# Antibody Variants Against a Bacterial UPF0033 Domain-Containing Protein

The starting design is an antibody Fv that sits across helices and an adjoining loop of a bacterial UPF0033 domain-containing protein.

Target sequence: MMSHFDVELDTSGLNCPLPVLKARKALAEMTAGQRLHLIVTDAGANKDIPAFSKMTGNPLIETNEQDGKLHFILEKGAV

Starting design: VH: QVQLVQSGAEVKKPGASVKVSCKAFGYTFTLYIMHWVRQAPGQGLEWVGWIVEEFGWTNYAQKFQGRVTMTRDTSISTAYMELSRLRSDDTAVYYCARMDISLTSLDIWGQGTMVTVSS VL: DIQMTQSPSSVSASVGDRVTIACRASESVDRILNWYQQRPGKAPQLLIYAASRLQSGVPSRFSGSGSGTDFTLTINSLQPEDFATYYCQQSGQSTLTFGGGTKLEIK

The predicted pose of the binder on its target:
């Protein structure tokens, strides 16, 4: 059961670096504490999303894999 | 006007390196991906690699791994491609082209930089 | 890498003709397929994106179709300025690949 989220973004079929950049765009329009559920099919996301979280200060709350899709919950950072 | 302006033509000897610049005008540089594409005389287009301008992440075509380095300076909206250990078959026009993330297309191209490698 | 095969490699046609250019991918690229026009001595220019969408400023005589692996570019009522080389290009992976090009020459 996925953690609570406020915004969902499905980037299925897109490859590095597009899922991360779309997530960044979505997070830029969110308020601190809101959560983004990001869905990715590119296995490279297992490296890219944690790196993005660290670089931008948007905490990675949850990761999950189901039916060939990777699921990430990112929280919009305060600053 | 949205445009990409590249550095001038270069003549190099085999074994040297070349660094081509690509300066962006009229748009927010860090919102895009910059691609480098080359074209040898009389030949088709060949993808060299890309750089994510905001983060500096790169991906190179396997053919160029170990010889190409792509960088950028976000403070002057400029991307760079450096190719080392030049050979005569590196003679080509080198283009920068920006990718619109939403459209996944190369919508703006630089004018091209001719790099000639000869003894 | 996904290989892109264009055909024909060249075509001769007259002003007013209808020309069709084919592009085939070695594996599915969905609709993430672009077409570029390159006039002699010039940089390529984006013509069609997402298989069938015309870039701003491109005349309606150009059209694109297809999805998956098989794509076509069609030029209706060929004009003198359309004599150029055309490239398809996929962005469906982390790498990009171009087709070999189709040179359109005046008959």
């Amino acid at each position: 059961m996925m953690s609570h989220f406020d915004v969902e973004l499905d980037t299925s079929g897109l490859n590095c670096p597009l899922p991360v950049l779309k997530a960044r765009k979505a997070l830029a329009e969110m308020t601190a504490g809101q959560r983004l559920h990001l869905i990715v099919t590119d296995a490279g996301a297992n490296k890219d999303i944690p790196a993005f979280s660290k670089m931008t200060g948007n905490p990675l709350i949850e990761t999950n894999e189901q039916d060939g899709k990777l699921h990430f919950i990112l929280e919009k950072g305060a600053v | 006007q949205v445009q990409l302006v590249q550095s001038g033509a270069e003549v190099k000897k085999p074994g040297a390196s070349v660094k081509v610049s690509c300066k962006a005008f009229g748009y927010t540089f860090t919102l895009y991906i910059m691609h480098w594409v080359r074209q040898a005389p009389g030949q088709g287009l060949e993808w060299v690699g890309w750089i994510v301008e905001e983060f500096g992440w790169t991906n190179y075509a396997q053919k160029f791994q170990g010889r190409v380095t792509m960088t950028r300076d976000t403070s002057i909206s400029t991307a760079y491609m450096e190719l080392s250990r030049l050979r005569s078959d590196d003679t080509a026009v080198y283009y920068c082209a920006r990718m619109d993330i939403s459209l996944t297309s190369l919508d703006i191209w630089g004018q091209g930089t001719m790099v000639t490698v000869s003894s | 890498d996904i290989q892109m095969t264009q055909s024909p490699s060249s075509v001769s046609a007259s002003v007013g003709d209808r020309v069709t250019i084919a592009c085939r991918a070695s594996e599915s690229v969905d609709r993430i397929l672009n077409w570029y026009q390159q006039r002699p001595g010039k940089a390529p220019q984006l013509l069609i994106y997402a298989a069938s969408r015309l870039q701003s400023g491109v005349p309606s005589r150009f059209s694109g179709s297809g999805s998956g692996t098989d794509f076509t570019l069609t030029i209706n009522s060929l004009q003198p300025e359309d004599f150029a080389t055309y490239y398809c290009q996929q962005s469906g992976q982390s790498t990009l690949t171009f087709g070999g090009g189709t040179k359109l020459e005046i008959k």

Residues are numbered sequentially along each chain, and those of the antibody are marked heavy or light. All structures and effects described here come from computation, not from experiment.

Heavy I33, W50 and V52 gather around target P17, while heavy F55 and W57 in CDR-H2 and heavy I101 in CDR-H3 lie against the helices. Heavy E54 pairs with target R24. In CDR-L3, light G92 and S94 hydrogen-bond to the target loop at N15 and C16. Each round mutates the parent sequence, meaning the best design so far, and is compared with it.

## 1. Light Q93N

Light Q93 in CDR-L3 only grazes target N15. Shortening it to asparagine leaves predicted binding about the same, and the parent sequence stays. The new amide is equally peripheral, which probably explains the indifference.

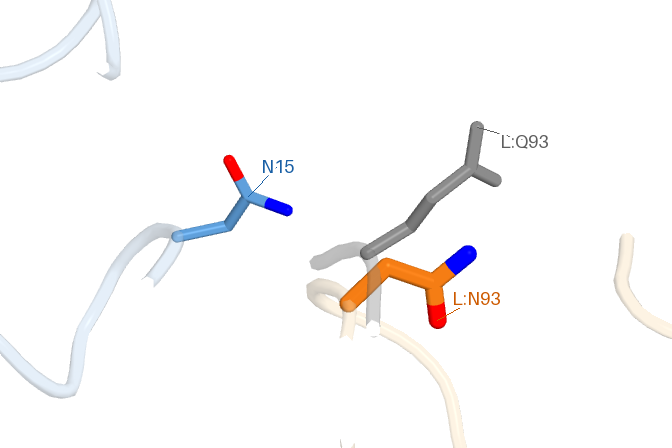
Light Q93N beside target N15, with the old side chain gray, the new one orange and the target blue. Here and below, any dashes link polar atoms that lie close in one sampled model; some don't hold up in repeat predictions, and the text doesn't count them.

## 2. Light Q93K and S94N

Lysine replaces light Q93 near target N15, and asparagine replaces light S94, which hydrogen-bonds to the target C16 backbone. The pair is expected neither to help nor to hurt, and is not kept. Both new residues merely brush the loop, so the serine's bond appears dispensable here.

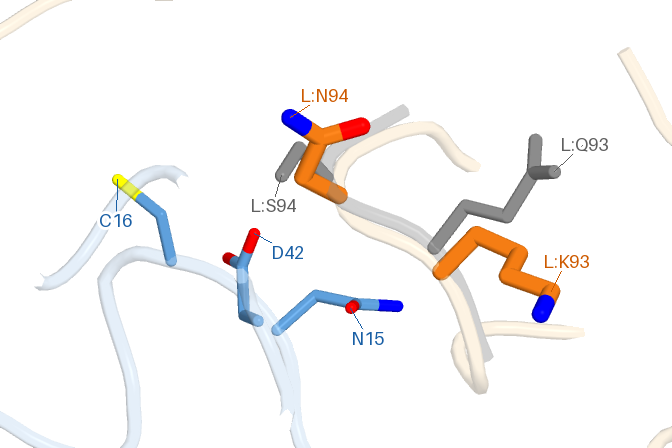
Light Q93K and S94N with target N15, C16 and D42.

## 3. Light G92Q

Light G92, whose backbone bonds to target N15, becomes glutamine. By the model, binding is about as likely as before, so glycine remains. The backbone bond persists, and heavy T104 settles against target L18 without evident benefit.

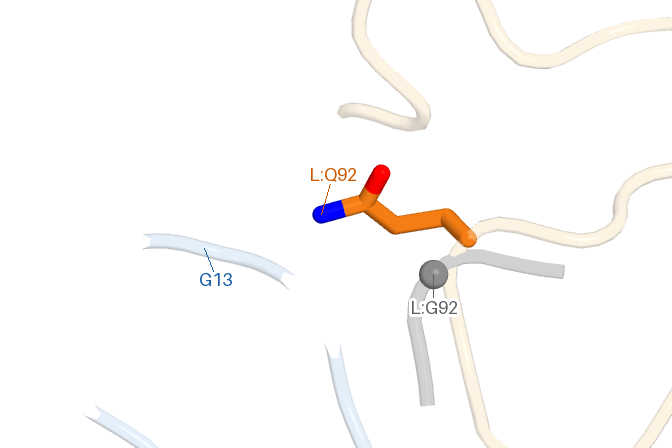
Light G92Q near target G13.

## 4. Light S94N

Light S94, the partner of the target C16 backbone, now changes to asparagine alone. Predicted stability hardly moves, and the mutation is dropped. As in round 2, glancing contact with target N15 and C16 replaces a bond that seems to contribute little.

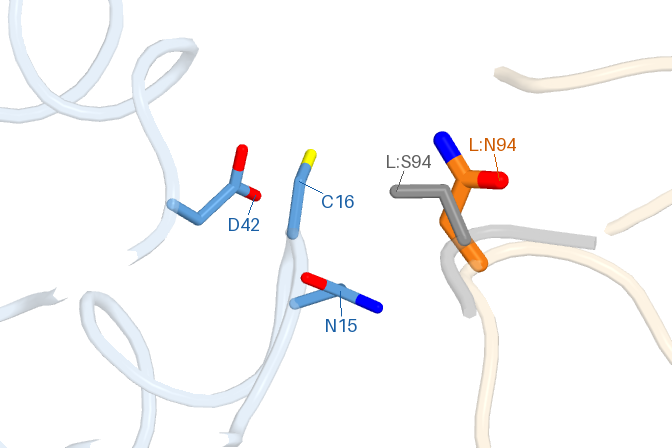
Light S94N with target N15, C16 and D42.

## 5. Heavy E54Y

Tyrosine replaces heavy E54, which forms a salt bridge with target R24. The exchange is predicted to be roughly neutral and is not retained. The ring rests against target R24 and T56, and the heavy T30 backbone bonds to that arginine, perhaps compensating for the lost charge pair.

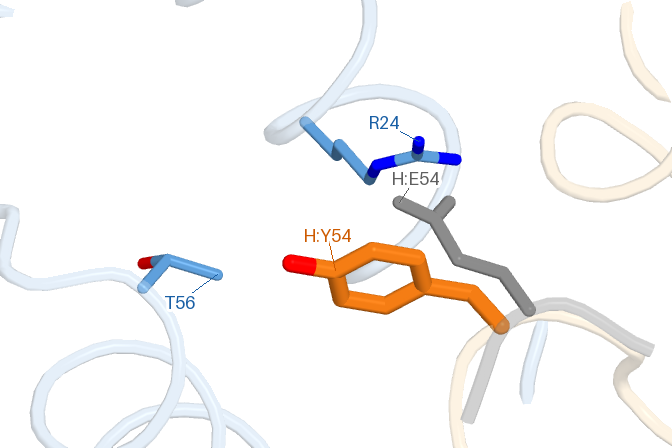
Heavy E54Y with target R24 and T56.

## 6. Light G92K

Light G92, bonded through its backbone to target N15, becomes lysine. This is predicted to stabilize the complex and enters the parent sequence. The same bond remains and no contact is added, leaving the gain unexplained. Since glutamine is neutral here, simply replacing glycine seems insufficient.

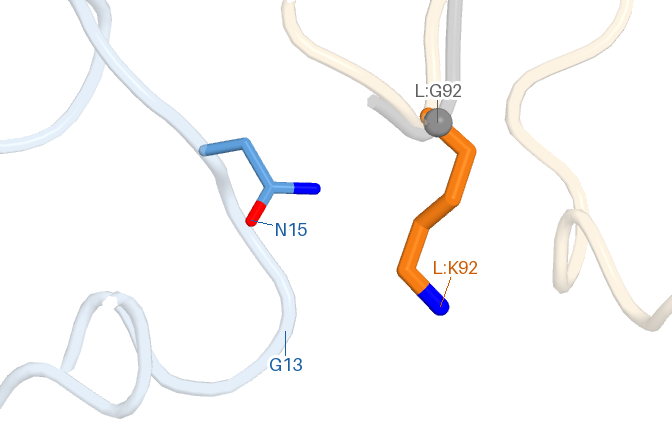
Light G92K with target G13 and N15.

## 7. Heavy S102D and S105A

In CDR-H3, heavy S102, hydrogen-bonded to target K25, becomes aspartate, and heavy S105, which has no lasting target contact, becomes alanine. The variant is far more likely to bind, by the model, and both mutations are carried forward.

Heavy D102 forms a salt bridge with target K25. New hydrogen bonds also join the heavy I101 backbone to target K22, and light K92 to the target G13 backbone. An acid facing a lysine-bearing helix is a plausible cause, although neither mutation is tested alone.

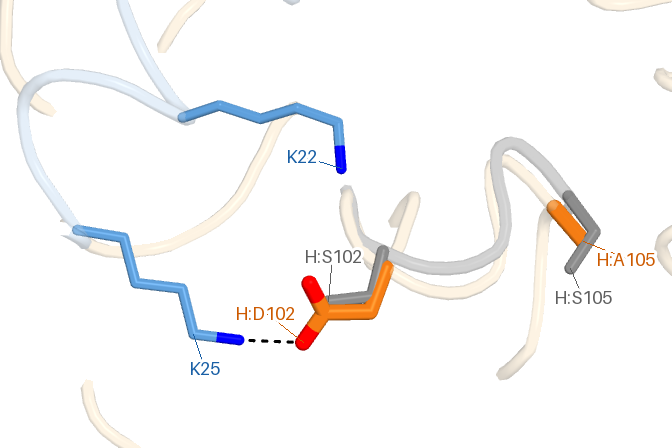
Heavy S102D and S105A with target K22 and K25.

## 8. Heavy F55I

Heavy F55 nestles against target F52, M55 and T56. Substituting isoleucine is predicted to destabilize the complex greatly, so phenylalanine stays. Of those partners only target M55 remains, though heavy L31 now meets target R24. A smaller, branched side chain apparently cannot cover this patch, even though it is hydrophobic.

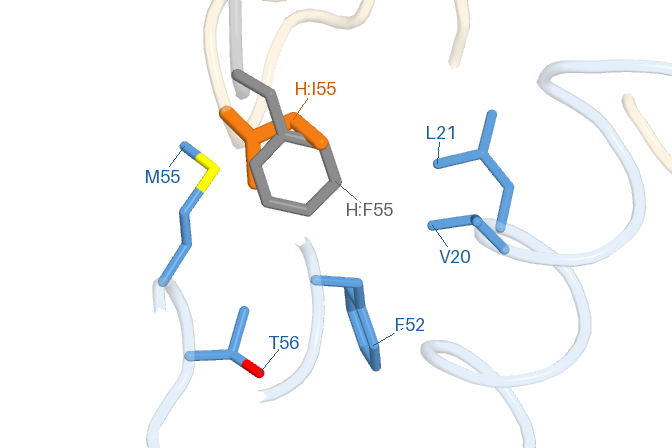
Heavy F55I among target V20, L21, F52, M55 and T56.

## 9. Heavy F55K and D102E

Lysine replaces heavy F55 on that same patch, while glutamate replaces heavy D102 opposite target K25. Together they are expected to hurt severely and are discarded. The salt bridge survives, but heavy K55 reaches only target M55, which heavy W57 no longer contacts. Round 8 makes the missing ring the likelier cause, without excluding a cost from glutamate.

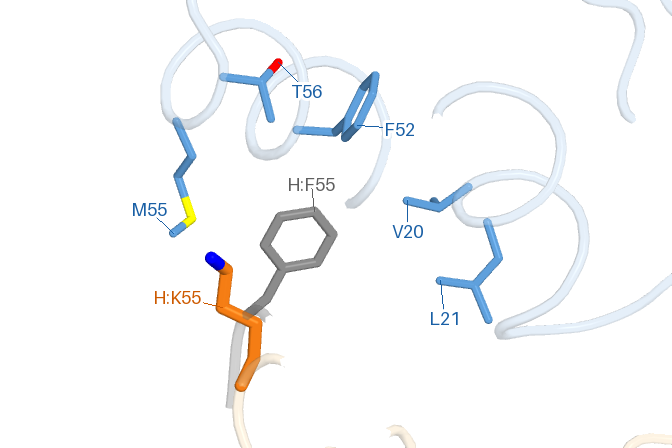
Heavy F55K among target V20, L21, F52, M55 and T56.

## 10. Heavy W57E and light S94F

Heavy W57, lying against target V20, D48 and M55, becomes glutamate, and light S94, bonded to target C16, becomes phenylalanine. The model finds binding far less likely, and the parent sequence stands. The antibody cannot be placed reliably, so its new contacts are unknown. An acid near target D48 or a bulky ring beside the loop could each be responsible.

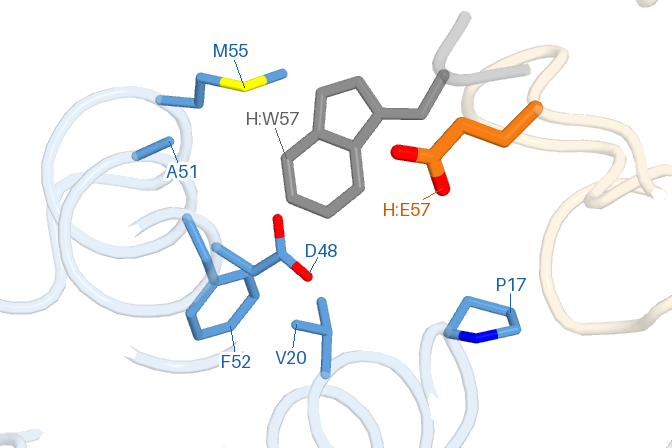
Heavy W57E with target P17, V20, D48, A51, F52 and M55.

## 11. Heavy W57R and light K92R

Arginine replaces both heavy W57, on target V20, D48 and M55, and light K92, bonded to target G13 and N15. A large destabilization is predicted, and neither is kept. Light R92 preserves both bonds and heavy R57 pairs with target D48, while heavy F55 trades target T56 for L21. The new salt bridge probably cannot repay the loss of tryptophan's broad nonpolar surface.

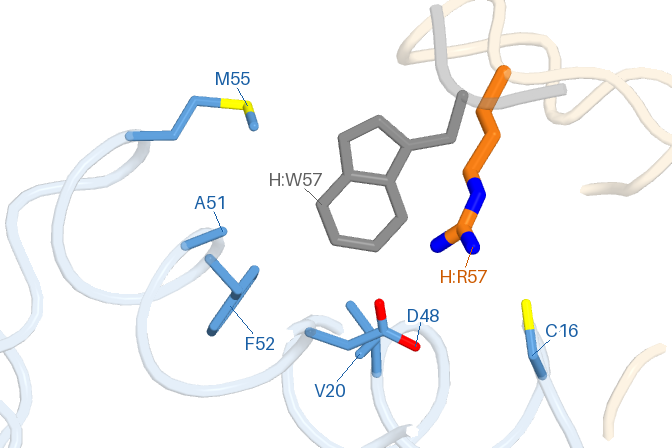
Heavy W57R with target C16, V20, D48, A51, F52 and M55.

## 12. Heavy E53P and T104I

Heavy E53 in CDR-H2, without a consistent target partner, becomes proline, and heavy T104 in CDR-H3, which skims target L18, becomes isoleucine. The pair is expected to help and joins the parent sequence. Heavy I104 now packs against target L18, while the proline makes no settled contact. Better hydrophobic burial or a stiffer CDR-H2 could account for the gain, and this round cannot separate them.

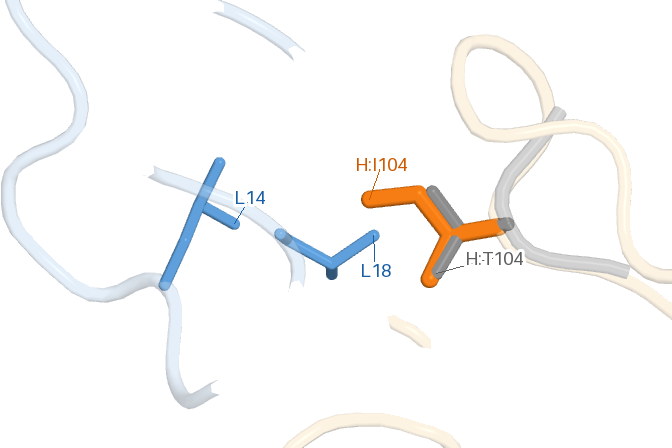
Heavy T104I with target L14 and L18.

## 13. Heavy I33M and light S94N

Methionine replaces heavy I33 in CDR-H1, which touches target P17 and L21, and asparagine replaces light S94 at target C16. By the model, this variant is less likely to bind, and it is set aside. Methionine keeps both partners, while the serine's bond disappears. Because light S94N is neutral on the starting design, a poorer fit of the flexible methionine is the stronger suspect.

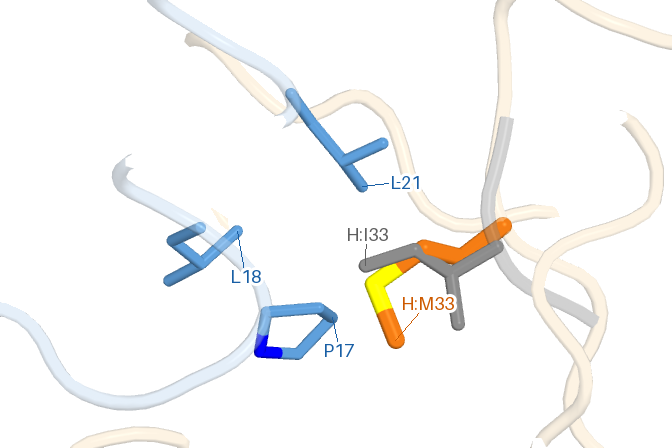
Heavy I33M with target P17, L18 and L21.

## 14. Heavy V52L and W57Y

Heavy V52, against target P17 and L21, grows to leucine, and heavy W57, against target V20, D48 and M55, becomes tyrosine. The combination is predicted to destabilize the complex sharply and is rejected. Leucine retains valine's partners, but tyrosine scarcely reaches target A51 and M55. The smaller ring may be inadequate, though crowding by leucine could contribute.

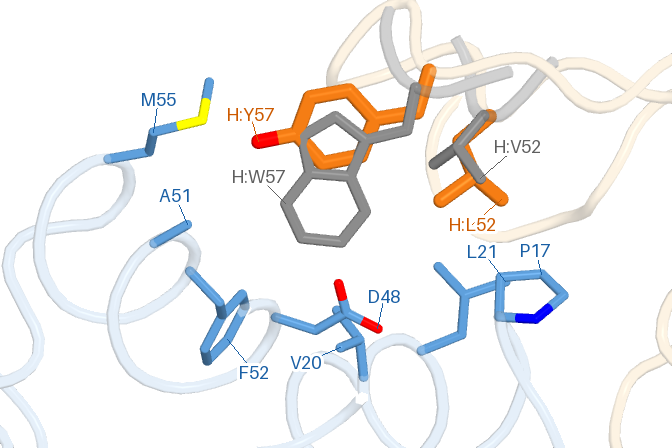
Heavy V52L and W57Y with target P17, V20, L21, D48, A51, F52 and M55.

## 15. Heavy E54K and D102G

Heavy E54, paired with target R24, becomes lysine, and heavy D102, by now paired with target K22 and K25, becomes glycine. These mutations are expected to hurt, so both acids stay. Lysine puts a like charge beside target R24, and glycine hardly meets target K22. Lost charge complementarity probably outweighs a new bond from the heavy T30 backbone to target R24.

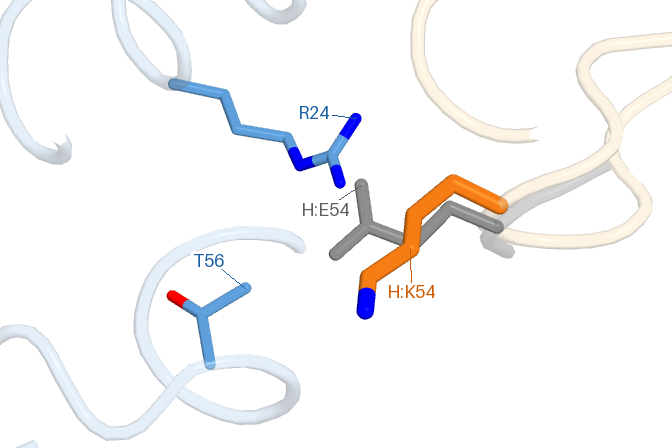
Heavy E54K with target R24 and T56.

## 16. Heavy I33Q and light I32L

Glutamine replaces heavy I33 on target P17 and L21, and leucine replaces light I32 in CDR-L1, which grazes target L14. The predicted complex is less stable, leaving the parent sequence unchanged. Glutamine loses target L21 and leucine remains marginal, although heavy I101 and I104 gain target K25 and L14, respectively. A polar amide plausibly suits this nonpolar spot less well than isoleucine.

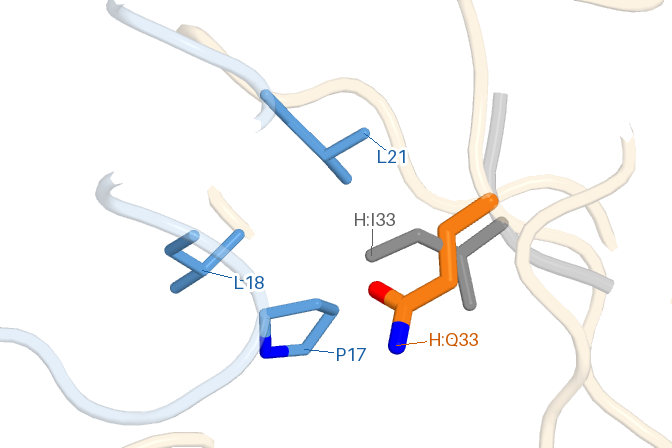
Heavy I33Q with target P17, L18 and L21.

## The final design and the target's preferences

The highest-ranked variant is that of round 12, carrying light G92K and heavy E53P, S102D, T104I and S105A. Its interface is modelled with confidence, and it is predicted to be far more likely to bind than the starting design.

Final design: VH: QVQLVQSGAEVKKPGASVKVSCKAFGYTFTLYIMHWVRQAPGQGLEWVGWIVPEFGWTNYAQKFQGRVTMTRDTSISTAYMELSRLRSDDTAVYYCARMDIDLIALDIWGQGTMVTVSS VL: DIQMTQSPSSVSASVGDRVTIACRASESVDRILNWYQQRPGKAPQLLIYAASRLQSGVPSRFSGSGSGTDFTLTINSLQPEDFATYYCQQSKQSTLTFGGGTKLEIK

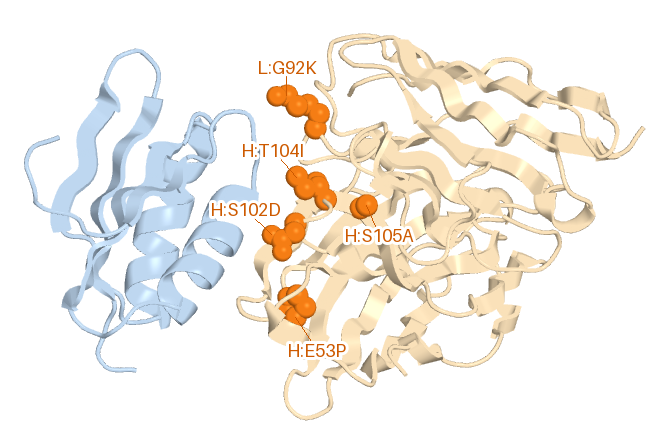
The final complex, with the target pale blue, the binder pale orange and side chains that differ from the start as orange spheres.

The predictions favor a hydrophobic centre with phenylalanine at heavy 55, covering target F52, M55 and T56, and tryptophan at heavy 57, covering target V20, D48 and M55. Beside them, the preferred design places branched nonpolar side chains at heavy 33, 52, 101 and 104 over target P17, L18 and L21, supported by heavy W50. Much of this evidence comes from paired mutations, and heavy W50 and I101 are never varied.

At the rim, the predictions favor aspartate at heavy 102, facing target K22 and K25, and lysine at light 92, beside the target loop. Heavy 54 accepts glutamate or tyrosine, and light 93 and 94 tolerate the polar exchanges tried on the starting design. The models argue against smaller or charged residues at heavy 55 and 57, methionine or glutamine at heavy 33, and giving up both acids opposite the target's basic helix.